Side-chain replacements in a nanobody against an arsenite-transporting ATPase

The target is an arsenite-transporting ATPase from Nocardioidaceae.

Target sequence: MVSIRVFEPALCCNTGVCGEDVDQALVSFSADLEFLISQGVDISRHNLANDTAAFIQNPVVANFIGAVGSEGLPLVLVDNVAVLTGRYPTREMLVRYAGLASAGAKTLPLATVPSQGCCGGPSSSCC

Starting nanobody, numbered sequentially and not by an antibody scheme: DVQLVESGGGLVQPGGSLRLSCAASESSFSKFFYAWYRQGPGEQRELVAVITTGGGTEYADSVKGRFTISRDNAKNMVYLLMSNLRPEDTAVYYCNRFNYTPWGQGTQVTVSS

A model of the two together, with the target as the first chain:
């Protein structure tokens, strides 16, 4: 099971201004997080305002903060490896990190639609 | 380059209190975490307390409840208020940006009766 950990800055409006773009990314991320949790993904968020221990005790996070500072947040770790810095991940990114190709939807067997028989069959045109 | 100047150390009796100060000379002070470390005689330097950019704190178990770290972003200052001091708190105390080198000279704290 892949682990996704998102380390985010202390305020939703880190500049003291709740701009539309900042609010939108945070709102979208919050919804995407809940969706992925509902799908059984091992994902969590850690906010600097109330989860100081998570930032200090993880060596990858601690080293990042020491070198870059809090302006480098958000920081996304997948299996404790940094994969994204400086912005919130999109739903597409999160789905990819989680390994949920198409959210676990089955591809149609007919991905081979016609091609199934067609790769071997030739009415190939059908294949 | 970061310049950090620790001050406020001295000799104090067990049970006493002392406030350490740290002046940072960097313009991006507010974007970094800061910490107090200490090194006792013949010991390795250990983390004592950390304060984040959002004001969150973490403490070593040996000082929890007795020490308080704080910061003033307007003055680029970090403080360590030490209360109920014990002889084992005797050390050179260093202020630094969290997980950063190099180190300043530190300030000596000696707790002795």
């Amino acid at each position: 099971m892949v682990s996704i950990r998102v380390f985010e800055p202390a305020l939703c409006c880190n500049t003291g201004v709740c701009g539309e773009d900042v609010d939108q990314a945070l709102v979208s991320f919050s919804a995407d997080l809940e969706f992925l949790i509902s799908q059984g993904v091992d994902i969590s968020r850690h906010n600097l305002a109330n989860d100081t221990a998570a930032f200090i005790q993880n060596p990858v996070v601690a080293n990042f903060i020491g070198a870059v500072g809090s302006e480098g947040l958000p920081l996304v770790l997948v299996d404790n490896v940094a994969v994204l810095t400086g912005r919130y991940p999109t739903r597409e990114m999160l789905v990819r990190y989680a390994g949920l190709a198409s959210a676990g939807a089955k591809t149609l067997p007919l991905a081979t639609v016609p091609s199934q028989g067609c790769c071997g069959g030739p009415s190939s045109s059908c294949c | 380059d970061v310049q950090l100047v620790e001050s406020g150390g001295g000799l104090v009796q067990p049970g006493g209190s002392l406030r350490l100060s740290c002046a940072a000379s960097e313009s991006s002070f507010s974007k970094f975490f800061y910490a107090w470390y200490r090194q006792g005689p013949g010991e390795q330097r250990e983390l004592v307390a950390v304060i984040t950019t959002g004001g969150g704190t973490e403490y070593a178990d040996s000082v929890k409840g007795r020490f308080t770290i704080s910061r003033d972003n307007a003055k680029n200052m970090v403080y360590l208020l030490m209360s109920n001091l014990r002889p084992e708190d005797t050390a050179v105390y260093y202020c630094n940006r969290f997980n950063y080198t190099p180190w300043g000279q530190g300030t000596q704290v000696t707790v002795s009766s």

All structures and binding outcomes described here are computed predictions, not measurements.

Trial 1 makes the replacements G54I/F98I in the nanobody and is predicted to be beneficial. In CDR2, G54 has no lasting contact, whereas I54 rests against target A10, L48 and A49. In CDR3, F98 packs against target I56 and A62, while the smaller I98 only grazes A62, I65 and G66. Binder F32 also gains target G66 and V68, and binder F33 gains target F55. Burying more nonpolar surface plausibly helps, though neither replacement can be credited alone. Both enter the running best.

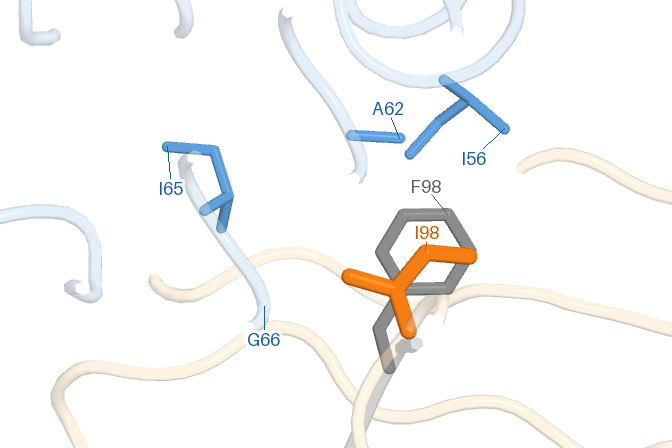
F98I near target I56, A62, I65 and G66, with the old side chain gray, the new one orange and target residues blue. Each close-up shows one of several predicted models, with close polar atoms joined by dashes; the text follows the consensus of the predictions, so the two can differ.

Trial 2, F32M/R97N, is predicted to be strongly deleterious. In the running best, F32 in CDR1 lies against target G66, V68 and G69, and R97 in CDR3 hydrogen-bonds to the backbone of target G66. The variant cannot be placed reliably on the target, so its contacts are unknown, and either replacement could be responsible. Neither is kept.

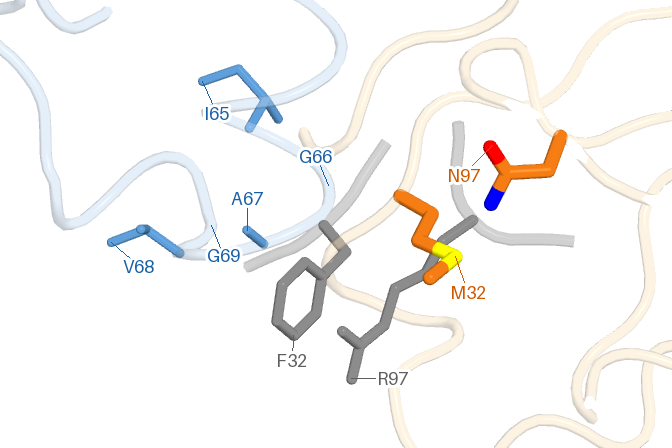
F32M/R97N beside target residues I65 through G69.

Trial 3, S28G/T53S, is predicted to stabilize the complex. Binder position 28 makes no persistent contact before or after. In CDR2, T53 only brushes target L48 and S70, but S53 forms a hydrogen bond with S70. Dropping the methyl group may free the hydroxyl to face its partner, although a contribution from the more flexible G28 cannot be excluded. Both are carried forward.

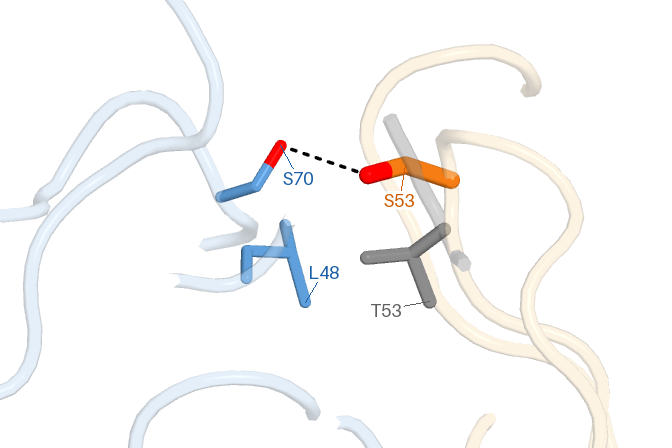
T53S with target L48 and S70.

Trial 4, V50L, is predicted to destabilize the complex. Valine and leucine at this CDR2 position both meet target I56, and binder K31 even gains a contact with target G69. The contacts do not explain the loss; perhaps the longer side chain fits the space less comfortably. V50 stays.

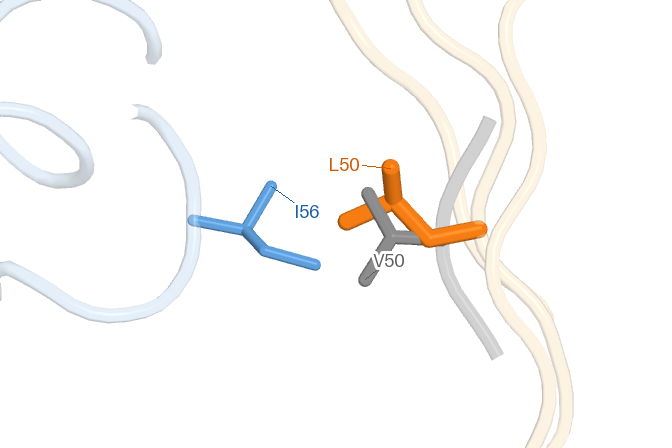
V50L next to target I56.

In trial 5, F33L/S53T is predicted to be deleterious. The ring of F33 in CDR1 spans a hydrophobic patch made of target L48, F55, I56 and I65, of which leucine reaches only L48 and I65. Threonine at 53 gives up the hydrogen bond to target S70, and binder I54 loses target L48. Poorer coverage of the patch and the missing bond could both matter. The running best is unchanged.

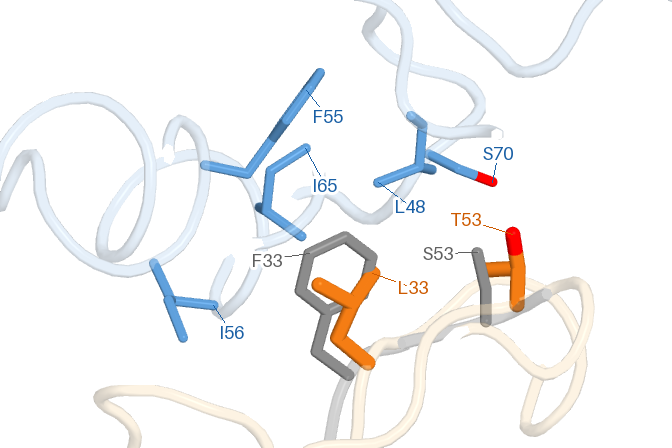
F33L/S53T with target L48, F55, I56, I65 and S70.

Trial 6 introduces R97N/I98Q and is predicted to destabilize the complex. N97 preserves the hydrogen bond to the backbone of target G66. However, I98 packs against target I65 in the running best, while Q98 merely skims I56, A62 and I65. Binder N99 loses both its contact with target A62 and its hydrogen bond to target N63, and binder T52 parts from target T52. A polar amide at 98 may suit this nonpolar surface poorly, but its effect is not isolated. The pair is dropped.

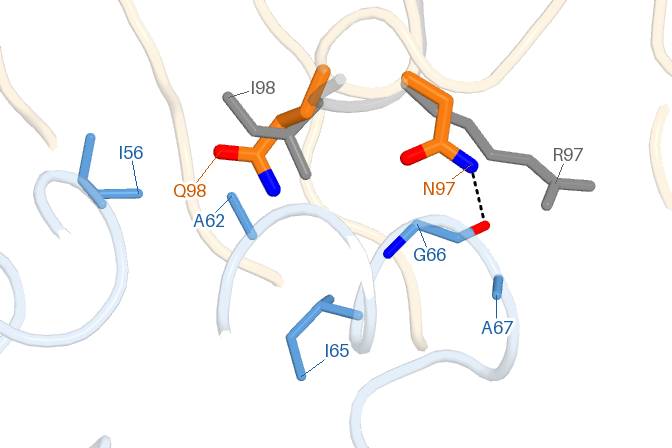
R97N/I98Q with target I56, A62, I65, G66 and A67.

Trial 7, F33G/Y100Q, is predicted to be highly deleterious. It removes two aromatic rings, that of F33 from the hydrophobic patch and that of Y100, in CDR3, from target G66. No dependable binding arrangement emerges for the variant. Glycine has no side chain to cover the patch, which is a likely cause, though Y100Q may contribute. Both rings are retained.

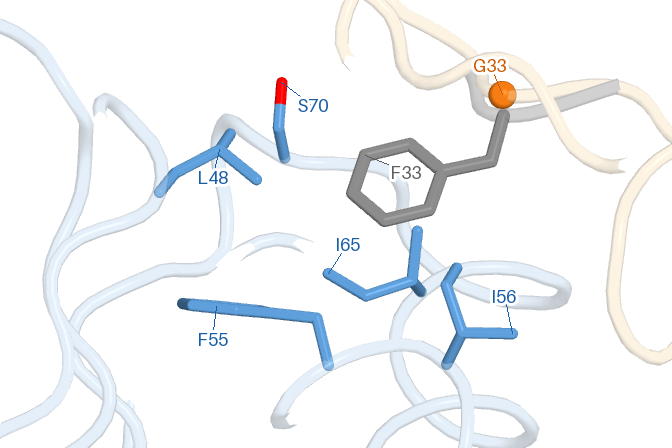
F33G laid onto the earlier design's pose, with target L48, F55, I56, I65 and S70.

Trial 8, Y34W, is predicted to be beneficial. Neither tyrosine nor tryptophan at this CDR1 position holds a steady contact with the target, and the contact gained is between binder K31 and target G69. The larger ring may act indirectly, by adjusting how the loop sits. The K31 contact is not a sufficient explanation, since it also appears in trials 4 and 6. W34 joins the running best.

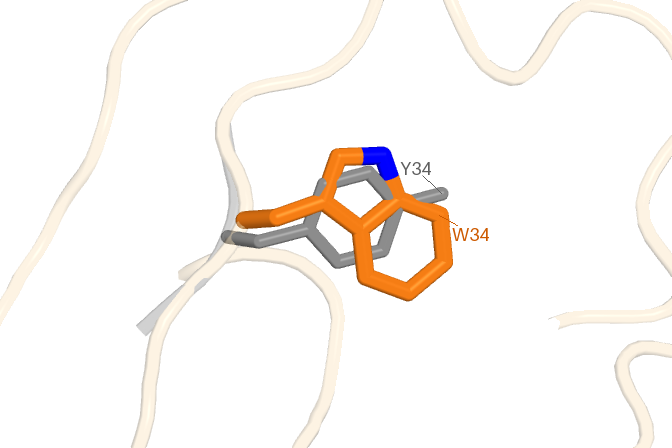
Y34W, with no target residue near enough to be drawn.

In trial 9, F33Y/R97H is predicted to destabilize the complex severely. The variant's placement is too uncertain to assign contacts. On chemical grounds, tyrosine would bring a hydroxyl to the nonpolar patch that F33 covers, and histidine may fail to reproduce the bond from R97 to the backbone of target G66. These possibilities cannot be separated, and neither replacement is adopted.

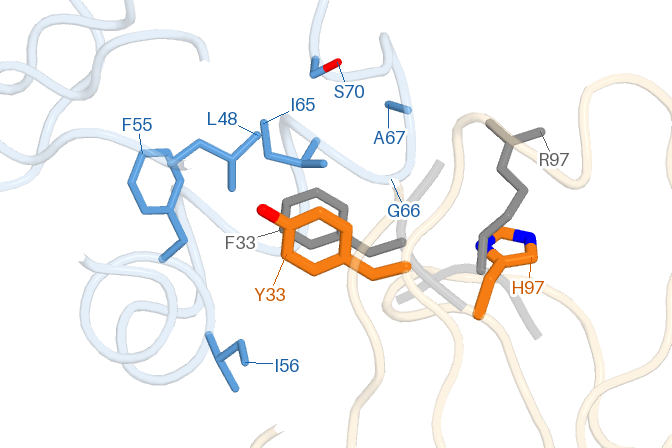
F33Y/R97H with target residues including L48, F55, I56, I65 and G66.

Trial 10, I54R, is predicted to be deleterious. Arginine still touches target A10 and L48 but loses A49. Elsewhere, binder K31 loses target G69, while binder E58 gains target I56. This small nonpolar site seems to prefer a compact, branched hydrocarbon to a long, charged side chain. I54 remains.

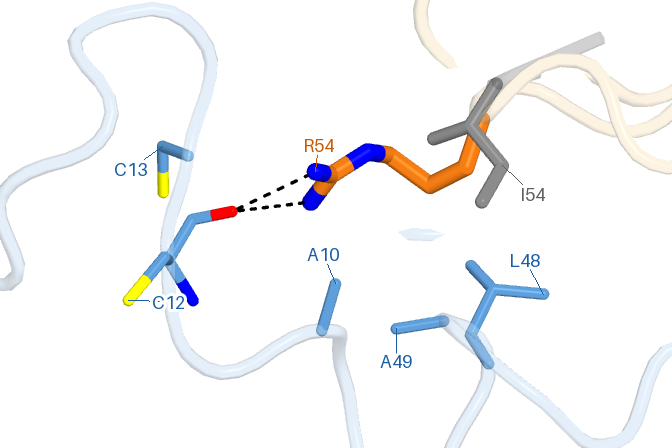
I54R with target A10, C12, C13, L48 and A49.

Trial 11 repeats V50L, now in the presence of W34, and is predicted to be strongly deleterious. Leucine again keeps the contact with target I56. Binder E58 also picks up I56, but binder F33 loses target F55. The extra bulk may disturb the seating of F33, although trial 4 shows a penalty without that lost contact. Valine is kept.

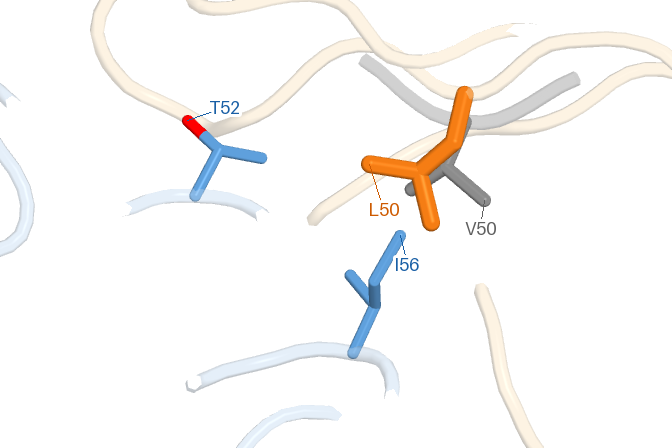
V50L with target T52 and I56.

Trial 12, F33T/T52S, is predicted to destabilize the complex greatly. In the running best, binder T52 in CDR2 leans on target L48, part of the patch under F33. The variant yields no trustworthy pose. A small, polar threonine is probably a poor substitute for the ring, and serine at 52 removes a further methyl group, but their shares are unknown. Both are discarded.

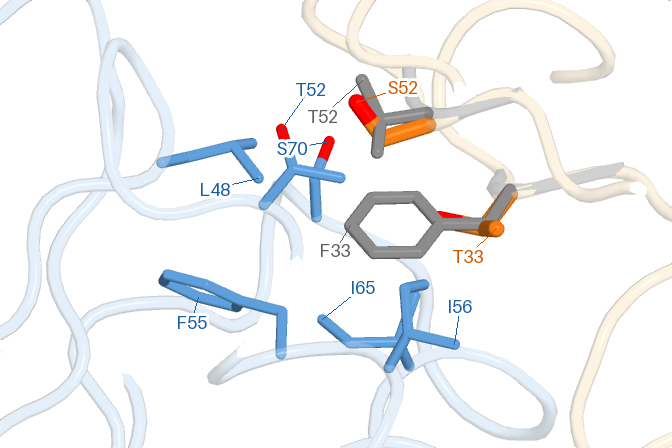
F33T/T52S laid onto the earlier design's pose, with target L48, T52, F55, I56, I65 and S70.

In trial 13, K31T/N99D is predicted to be highly deleterious. T31 keeps the hydrogen bonds to target S70, as expected for bonds made through the backbone, and still touches target E71, but loses G69. N99 contacts target A62 and hydrogen-bonds to N63, whereas D99 leaves A62 and bonds to the N63 backbone. Binder I98 also loses target I65. Removing a positive charge near target E71 and adding a negative one in CDR3 might each be costly. The running best stands.

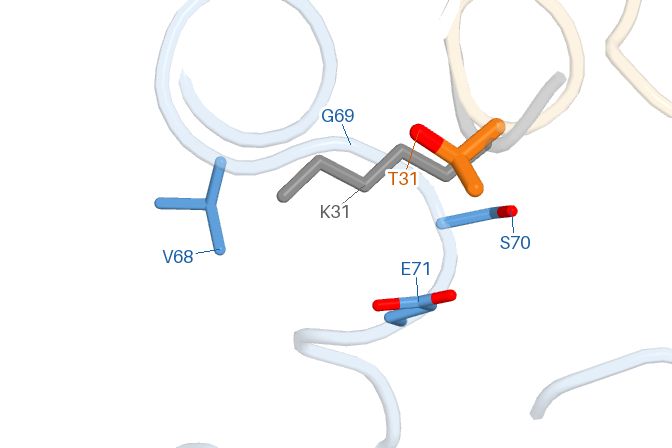
K31T beside target V68, G69, S70 and E71.

Trial 14, V50I/I54V, is predicted to destabilize the complex. I50 meets target I56 just as valine does, but the shorter V54 retains only target L48, giving up A10 and A49. Binder N99 loses target A62 as well. Added bulk at 50, reduced reach at 54, or both could account for the outcome, and neither replacement is kept.

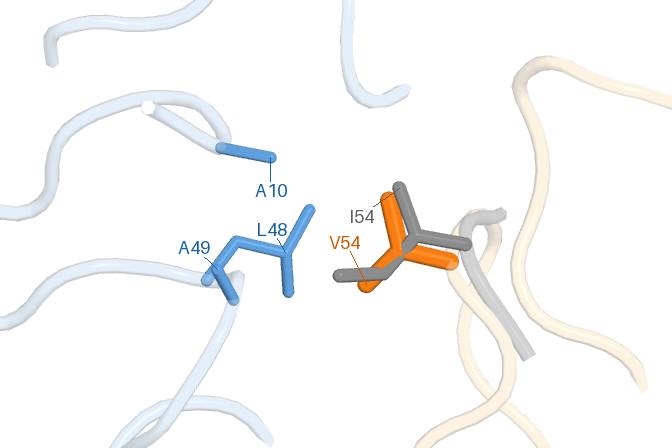
I54V with target A10, L48 and A49.

Trial 15, I54V/G56N, is predicted to be neutral. V54 again holds only target L48. In CDR2, G56 hardly reaches target T52, whereas N56 packs against it and hydrogen-bonds both to it and to the backbone of target A49. Target I56 loses binder F33 and gains binder E58. The new polar contacts may offset the lost packing, and the running best does not change.

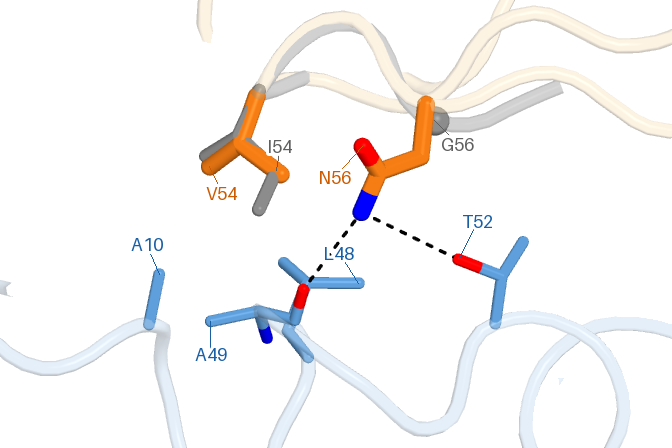
I54V/G56N with target A10, L48, A49 and T52.

Trial 16, R97G, is predicted to destabilize the complex sharply. The hydrogen bond to the backbone of target G66 disappears, and glycine makes no stable contact in its place. Binder K31, I98 and N99 also lose target G69, I65 and A62, respectively. Because this replacement comes alone, it suggests that R97 both anchors CDR3 and supports the surrounding interface, with the flexibility of glycine perhaps adding to the cost. R97 stays.

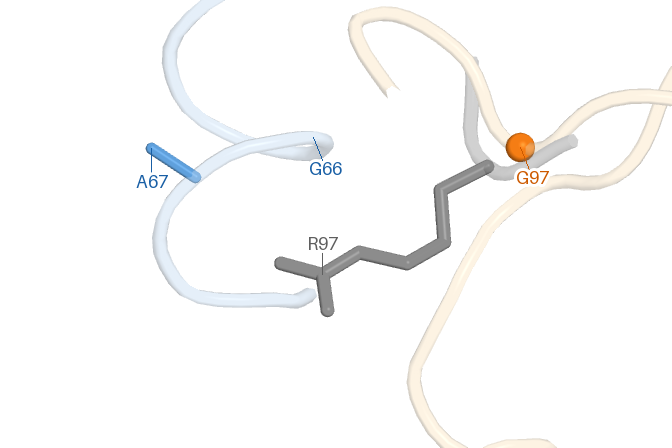
R97G with target G66 and A67.

Trial 17, I54V/G56T, is predicted to be neutral. Here V54 keeps target A10 and L48 but loses A49, while T56 adds packing and a hydrogen bond with target T52. Binder K31 loses target G69. As in trial 15, a gain at 56 may balance a loss at 54. The pair is not carried forward.

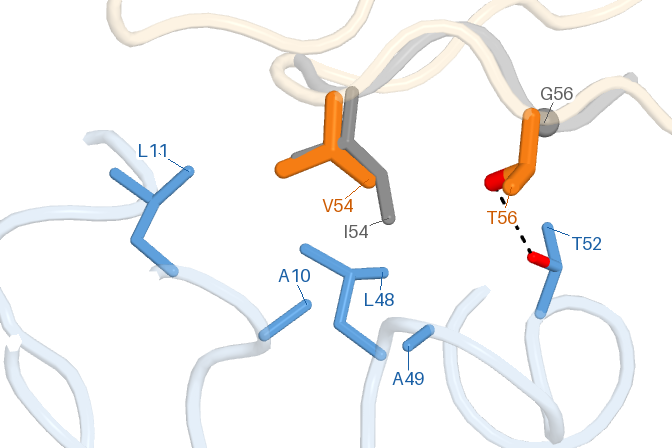
I54V/G56T with target A10, L11, L48, A49 and T52.

The overall best is the design from trial 8, carrying S28G/Y34W/T53S/G54I/F98I. It is predicted to form a far more favorable complex than the starting nanobody, and its interface is modelled with confidence.

Final sequence: DVQLVESGGGLVQPGGSLRLSCAASESGFSKFFWAWYRQGPGEQRELVAVITSIGGTEYADSVKGRFTISRDNAKNMVYLLMSNLRPEDTAVYYCNRINYTPWGQGTQVTVSS

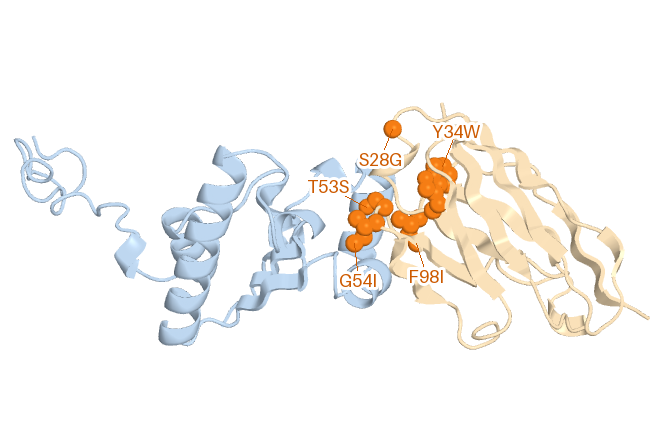
The whole final complex, with the target pale blue, the binder pale orange and side chains that differ from the start as orange spheres.

Against this target, the predictions favor a closely fitted hydrophobic center. Binder F33 covers target L48, F55, I56 and I65, a small V50 meets target I56, and a branched I54 reaches target A10, L48 and A49. Nonpolar I98 lies against target A62 and I65, with aromatic F32 and Y100 along the target stretch from G66 to G69. Tryptophan is favored at binder position 34 despite having no steady contact.

Around this center, the predictions favor hydrogen bonds from binder R97 to the backbone of target G66, from binder S53 and the K31 backbone to target S70, and from binder N99 to target N63. Asparagine or threonine at binder position 56 is tolerated, at least alongside V54.

The clearest things to avoid in the binder are leucine at 50, arginine at 54 and glycine at 97, each predicted to be deleterious alone. Every variant that replaces F33 also fares worse, as do those with a polar 98, with K31T/N99D, or without the ring at 32 or 100, although that evidence comes entirely from paired replacements.